The target is 50S ribosomal protein L25 from Actinomycetes, possibly a single domain of it.

Target sequence: MSENVLVVESRTEFGKGAARRARRAGFVPGVLYGAGEETLHLDVPGHDLFLIARSTKGAKVELQLDGKKIAAFIKSVQVHPVSRALLHVDFQLDK

Starting nanobody, numbered sequentially along the chain: DVQLQASGGGSVQAGGSLRLSCVASQNISRFRPLGWYRQVPGSQRERVALIRGDIAAYAGSVEGRFTISRDNAKNSIYLQMNNLKPEDSAVYYCRATSNVAYWGQGTQVTVSS

The predicted pose of the binder on its target:
Amino acid sequence: MSENVLVVESRTEFGKGAARRARRAGFVPGVLYGAGEETLHLDVPGHDLFLIARSTKGAKVELQLDGKKIAAFIKSVQVHPVSRALLHVDFQLDK
Amino acid sequence: DVQLQASGGGSVQAGGSLRLSCVASQNISRFRPLGWYRQVPGSQRERVALIRGDIAAYAGSVEGRFTISRDNAKNSIYLQMNNLKPEDSAVYYCRATSNVAYWGQGTQVTVSS
Repeated sequence: MSENVLVVESRTEFGKGAARRARRAGFVPGVLYGAGEETLHLDVPGHDLFLIARSTKGAKVELQLDGKKIAAFIKSVQVHPVSRALLHVDFQLDK
Repeated sequence: DVQLQASGGGSVQAGGSLRLSCVASQNISRFRPLGWYRQVPGSQRERVALIRGDIAAYAGSVEGRFTISRDNAKNSIYLQMNNLKPEDSAVYYCRATSNVAYWGQGTQVTVSS
């Protein structure tokens, strides 16, 4: 792949049950922040995130949200210590 | 590019059932996930159901009432909606995701009390 593209969705459900349902649907809950902008809460495709995060630390990514393209960096990825499942991801705006 | 055509919407009384269909112009096996979303005017489009391979997941508000399925031979995705409630009224869109998202045109579902 020539670009690190993640097709993301705004989260519309919050809480312990919602995060579990999102992960069962193949998403990793995440946030996007930085540059003085309001924090966005996202559902991120987990398999695509795993492939990017495995190959490059702090990778630059293009987030596609509702047709908008947002340049960002993977700031951190939280991983379950036993199962190694991706639990949460932070993105920081690339400005 | 893929085209998605959704159908099966209509009007129904509360407690009723509807089945939505979405036909893709291409083989759907390459998309992960396939899904149904809905939107009420003035609100954000919300995820209702997804299917990734053979594993389905649902929004909390529809779990136990809605069932997503697919038929790869017919390039089709379905949403069986049982025990419908007025709050389920919305335009329903099918979506196919790969490295980009493709959307259907939507089909209106109206549930009257």

All structures and binding outcomes described here are computer predictions, not measurements.

The first step changes the binder's CDR2 with p.Ala56Val and p.Ala57Tyr, and predicted affinity is about the same. The starting design has no reliable placement on the target. In the variant, Tyr57 hydrogen-bonds to target Glu13 and rests against the helical residues Arg21 and Ala25, while Val56 finds no consistent partner. These contacts bring no clear gain, so neither change is kept.

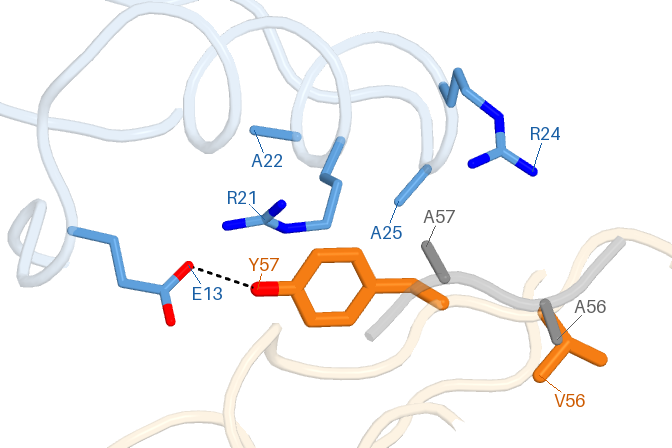
Close-up of p.Ala57Tyr and p.Ala56Val, with old side chains in gray, new ones in orange and target residues, including Glu13, Arg21 and Ala25, in blue. Each close-up shows one of several predicted models, with close polar atoms joined by dashes; the description keeps to bonds found in a majority of the models.

With p.Tyr58Phe, also in CDR2, predicted affinity is essentially unchanged. Phe58 only grazes target Arg21, and the hydroxyl it lacks seems to matter little here. The starting design remains the best design so far.

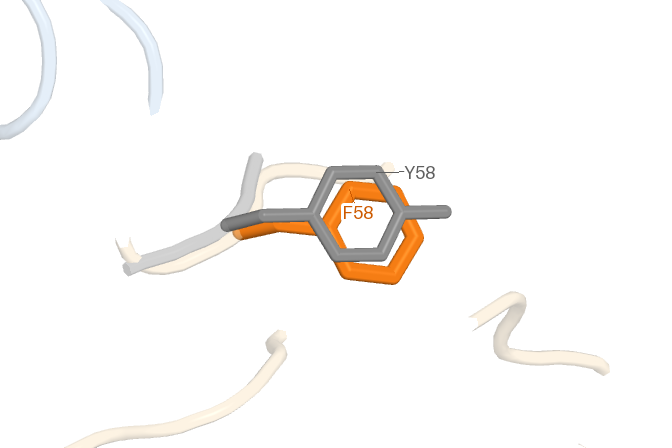
Close-up of p.Tyr58Phe, with no target residue near enough to draw.

Pairing p.Leu50Arg with p.Ala59Ser in CDR2 gives lower predicted affinity. Both changes add polarity, but the binder has no dependable pose before or after, so no contact explains the drop. The pair is discarded.

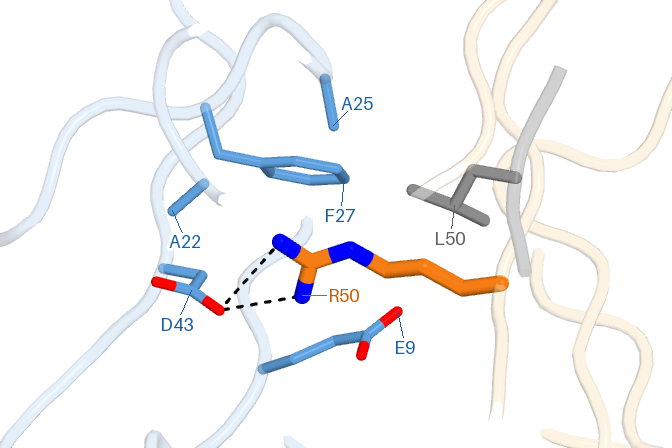
Close-up of p.Leu50Arg with target Glu9, Phe27 and Asp43.

Next comes p.Asn99Tyr in CDR3, and predicted affinity is lower. Trading a small amide for an aromatic ring leaves the placement uncertain, and Asn99 stays.

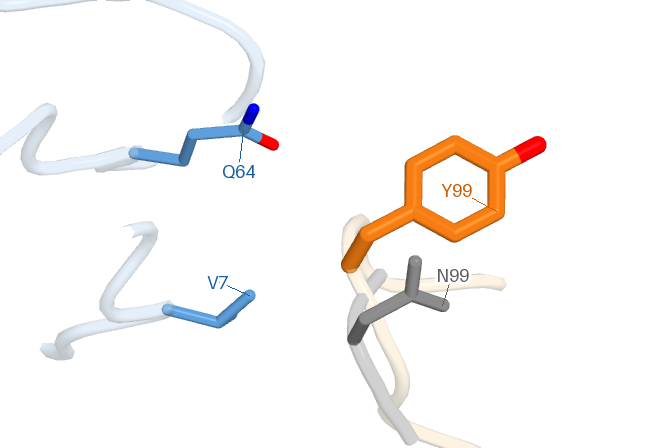
Close-up of p.Asn99Tyr with target Val7 and Gln64.

The following step combines p.Leu50Ser in CDR2 with p.Arg95Ile and p.Thr97Val in CDR3. Predicted affinity is lower than for the start. CDR2 loses a hydrophobic side chain and CDR3 a positive charge, but without a settled pose the cause is unclear. None is retained.

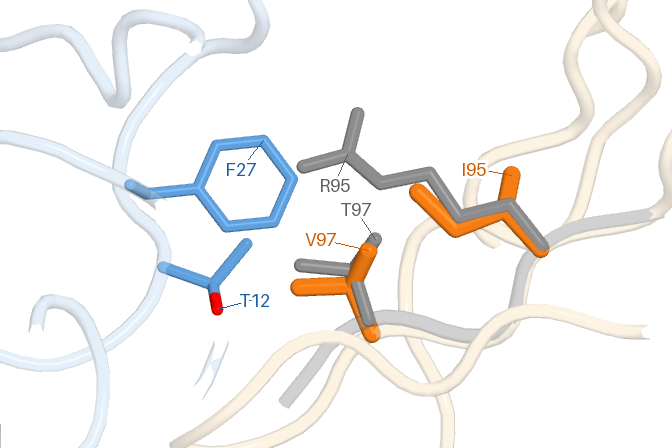
Close-up of p.Arg95Ile and p.Thr97Val with target Thr12 and Phe27, the old binder laid onto the new pose.

For p.Tyr58Trp, p.Ala59Asn and p.Arg95Tyr together, predicted affinity is lower. The larger rings produce no convincing interface from which to read a reason, and the set is dropped.

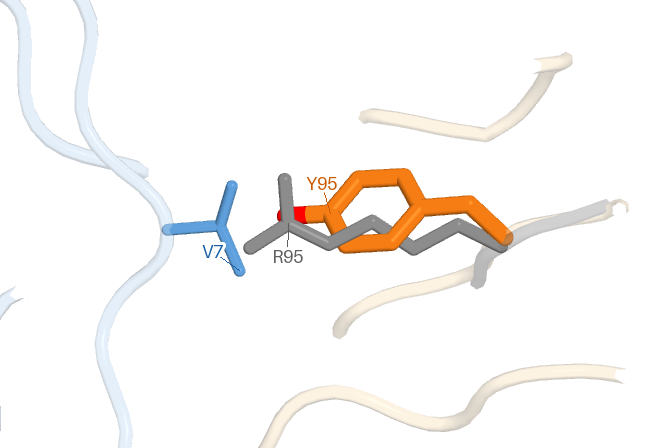
Close-up of p.Arg95Tyr with target Val7, the old binder laid onto the new pose.

Introducing p.Arg52Tyr and p.Ala59Leu in CDR2 with p.Asn99Gln in CDR3 leaves predicted affinity lower. The binder is still not placed reliably, so the effects cannot be separated, and the starting sequence stands.

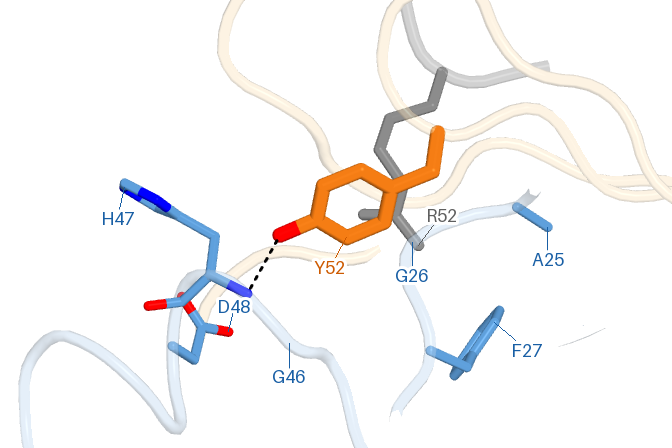
Close-up of p.Arg52Tyr with target Ala25, Gly26, Phe27 and Asp48.

On its own, p.Arg95His gives lower predicted affinity. Histidine is shorter than arginine and mostly neutral. Every replacement of Arg95 up to here has removed its charge, which may matter, though there is no trustworthy pose to show it. Arg95 stays.

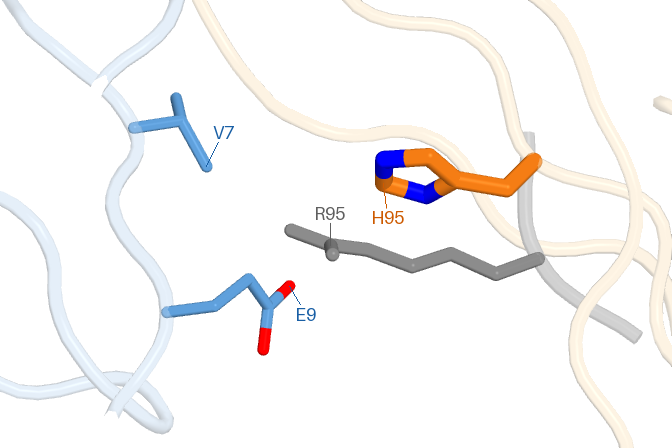
Close-up of p.Arg95His with target Val7 and Glu9.

When p.Thr97Val is made alone, predicted affinity is higher. The binder now takes a defined pose, with Val97 against Val7 on a target strand. Valine has threonine's shape with a methyl in place of the hydroxyl, which plausibly suits this nonpolar neighbor. The earlier loss alongside p.Leu50Ser and p.Arg95Ile therefore probably came from one or both of those changes. This variant becomes the best design so far.

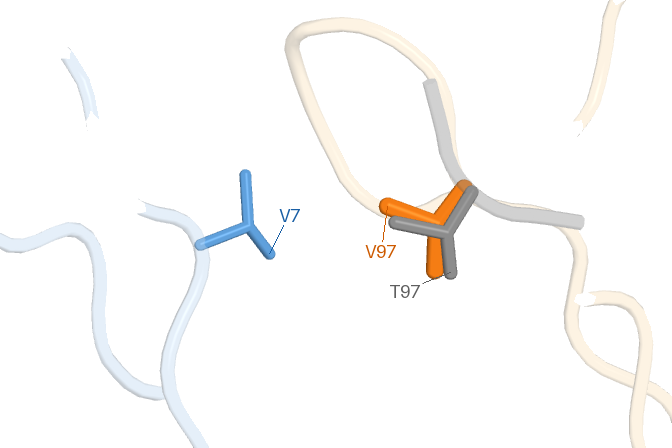
Close-up of p.Thr97Val with target Val7.

On that background, p.Arg52Phe makes predicted affinity much lower. Binder Arg52 had hydrogen-bonded to the backbone of target Ala25 and lain against Gly26. A phenyl ring cannot make that bond, and the defined pose disappears, suggesting that this arrangement depends on it. The change is rejected.

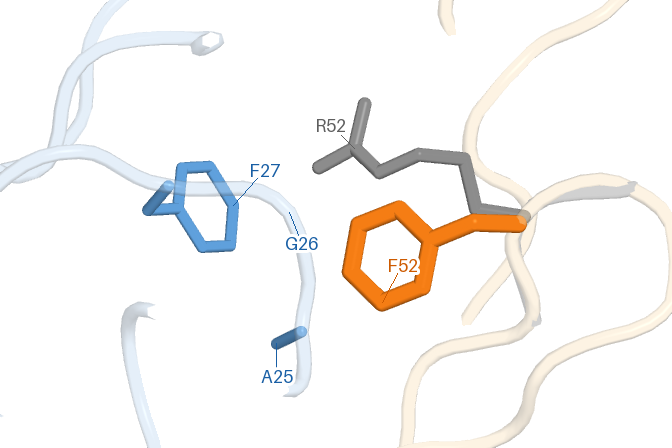
Close-up of p.Arg52Phe with target Ala25, Gly26 and Phe27, the variant laid onto the earlier pose.

The combination of p.Ile55Tyr, p.Val97Thr and p.Asn99Ser has far lower predicted affinity. Beforehand, Ile55 only brushed target Arg24, and Asn99 lightly touched Val5, Val7 and Gln64. Afterward there is no reliable pose. Undoing the Val97 contact with target Val7 is the likeliest cause, although the other changes may contribute. All are set aside.

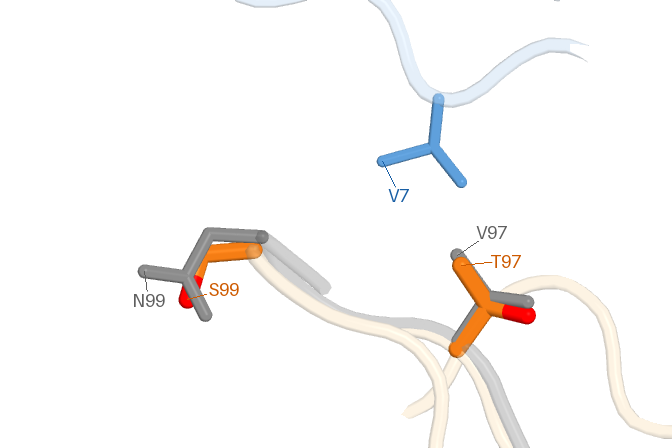
Close-up of p.Asn99Ser and p.Val97Thr with target Val7, the variant laid onto the earlier pose.

With p.Pro33Tyr in CDR1, p.Ala59Asn in CDR2 and p.Asn99Pro in CDR3, predicted affinity is higher. Pro33 had no consistent partner, whereas Tyr33 hydrogen-bonds to target Glu9 and packs against Phe27, using both its hydroxyl and its ring. Asn59 and Pro99, like their predecessors, touch the target only lightly.

Elsewhere, binder Arg32 gains a salt bridge to target Asp48, the backbone of binder Gly60 bonds to target Glu13, and Val97 loses its packing with target Val7. Tyr33 is a tempting explanation for the gain, but it is not tested alone. All three changes carry forward.

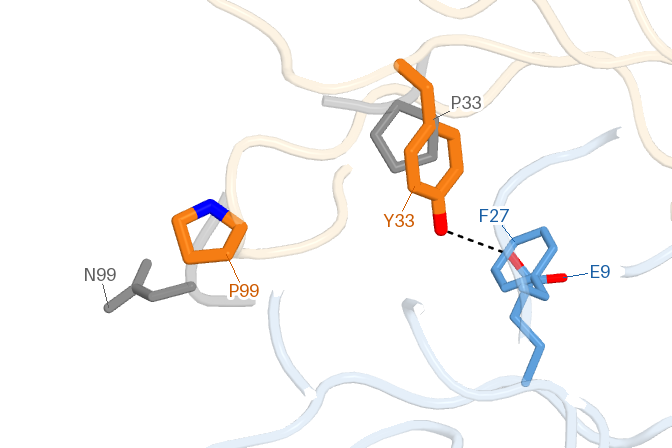
Close-up of p.Asn99Pro and p.Pro33Tyr with target Glu9 and Phe27.

A step spanning the three CDRs makes p.Arg32Ile, p.Ala57Asp and p.Val100Ser, and predicted affinity is higher. The pose shifts. Position 32 gives up its salt bridge with target Asp48, and the isoleucine packs on Val7. Tyr33 trades its hydrogen bond with target Glu9 for one to the Val7 backbone and now lies against both residues. Binder Tyr37 and Gln44 lose their packing on target Glu9 and Thr12, respectively.

Asp57 keeps the alanine's contact with target Ala25 but sits near Asp43, a potentially repulsive pairing. Ser100 skims target Gly67, where the valine had no steady contact. Better coverage of target Val7 may outweigh these costs, and the set is kept.

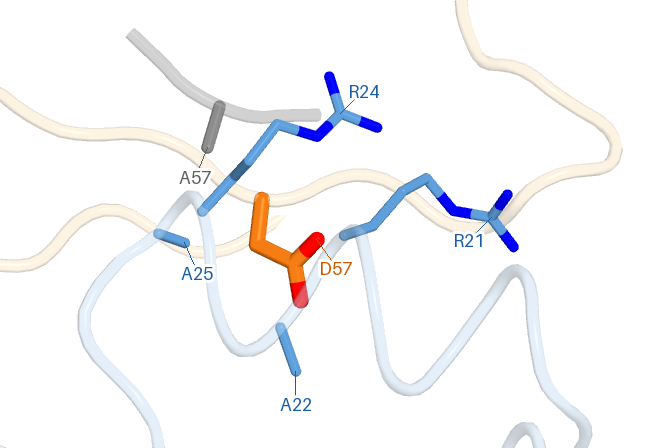
Close-up of p.Ala57Asp with target Arg21, Ala22, Arg24 and Ala25.

After p.Tyr33Arg and p.Pro99Ser, predicted affinity is much lower. Tyr33 had been bonded to the target Val7 backbone and nestled against Val7, Glu9 and Phe27, while Pro99 had come to rest on Val7 and Gln64. Flexible, polar replacements probably cover this surface poorly, and the pose is no longer defined. Both rings stay.

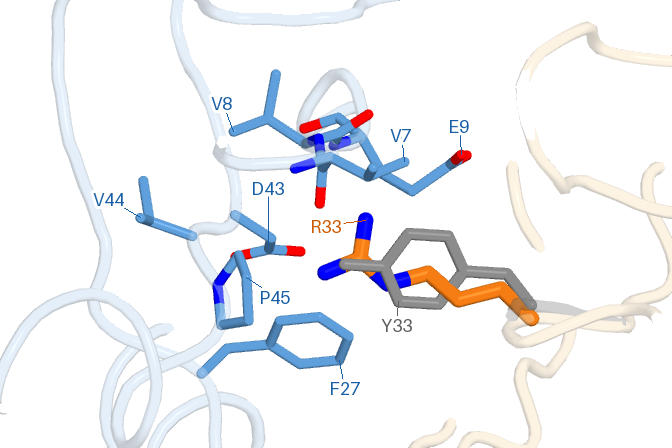
Close-up of p.Tyr33Arg with target Val7, Glu9 and Phe27, the variant laid onto the earlier pose.

Back in CDR2, p.Ile55Asn with p.Tyr58Phe yields higher predicted affinity. Asn55 rests on target Ala25 as the isoleucine did. Position 58 still hydrogen-bonds to target Arg21 through its backbone, which needs no side-chain hydroxyl. The contacts do not explain the improvement, but both changes join the best design so far.

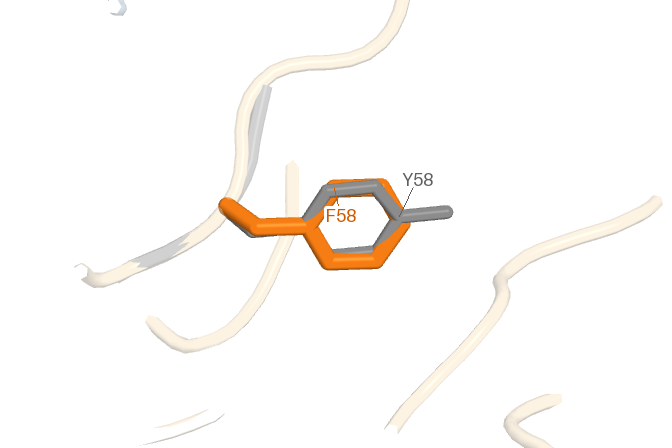
Close-up of p.Tyr58Phe, with no target residue close enough to show.

Making p.Tyr33Leu, p.Arg95Lys and p.Pro99Tyr together leaves predicted affinity far lower. Leucine cannot supply Tyr33's hydrogen bond to the target Val7 backbone. Arg95 had formed salt bridges with target Glu9 and Asp66, and lysine, though still positive, may span them less well than the broad guanidinium group. Pro99 had packed on target Val7 and Gln64, with its backbone bonded to that of Gly67. The pose dissolves, any of the changes could be responsible, and none is kept.

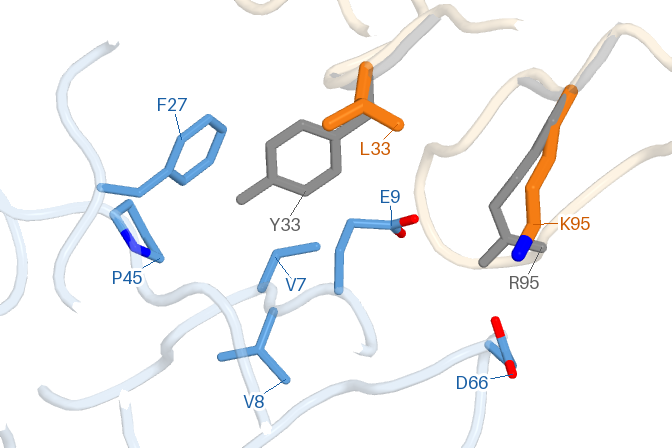
Close-up of p.Tyr33Leu and p.Arg95Lys with target Val7, Glu9, Phe27 and Asp66, the variant laid onto the earlier pose.

With p.Arg52Phe and p.Gly53Lys in CDR2, predicted affinity is higher. By now Arg52 had been packing on target Phe27 and Pro45 and pairing with Asp48. Phe52 forfeits the salt bridge but covers Gly26, Phe27 and Pro45, a largely nonpolar patch suited to a ring. Lys53 just reaches target His47, where glycine had no steady contact, and Pro99 loses its backbone bond to target Gly67.

The same p.Arg52Phe was costly earlier, when the arginine bonded to the target Ala25 backbone. The shifted pose may account for the reversal, though Lys53 could also contribute. Both changes are kept.

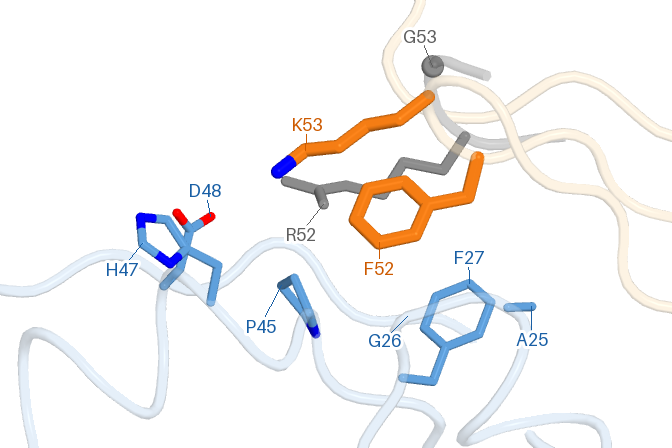
Close-up of p.Arg52Phe and p.Gly53Lys with target Gly26, Phe27, Pro45 and His47.

That design is the best overall, with a confidently modelled interface and far higher predicted affinity than the start.

Final nanobody: DVQLQASGGGSVQAGGSLRLSCVASQNISRFIYLGWYRQVPGSQRERVALIFKDNADFNGSVEGRFTISRDNAKNSIYLQMNNLKPEDSAVYYCRAVSPSAYWGQGTQVTVSS

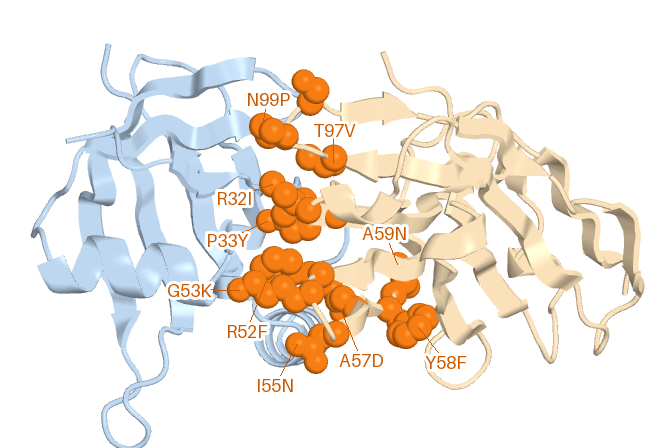
The whole final complex, with the target in pale blue, the binder in pale orange and side chains that differ from the start as orange spheres.

For this target, the predictions favor nonpolar cover over its exposed strands. Binder Ile32, Tyr33 and Pro99 gather around target Val7, while Leu50, Phe52 and Tyr33 cover Phe27. Tyrosine suits position 33 because it both packs and bonds to the target backbone. Val97 helps establish a pose early, although its own contact later fades.

Around this core, the models favor complementary charges: binder Arg95 with target Glu9 and Asp66, framework Arg47 with target Asp43, and framework Glu63 with target Arg21. The framework pairs are never varied, so their importance is inferred. Binder positions 58 and 60 bond to target Arg21 and Glu13 through their backbones, and modest side chains at 55 and 57 suffice against target Ala25, though Asp57 near target Asp43 remains a possible liability.

The predictions argue against replacing Arg95, against exchanging Leu50 for a polar residue, and against disturbing Tyr33 and Pro99 together, although most of that evidence comes from combined changes. At position 52, they favor phenylalanine only in the later design, alongside Lys53, where the ring can lie across target Phe27 and Pro45.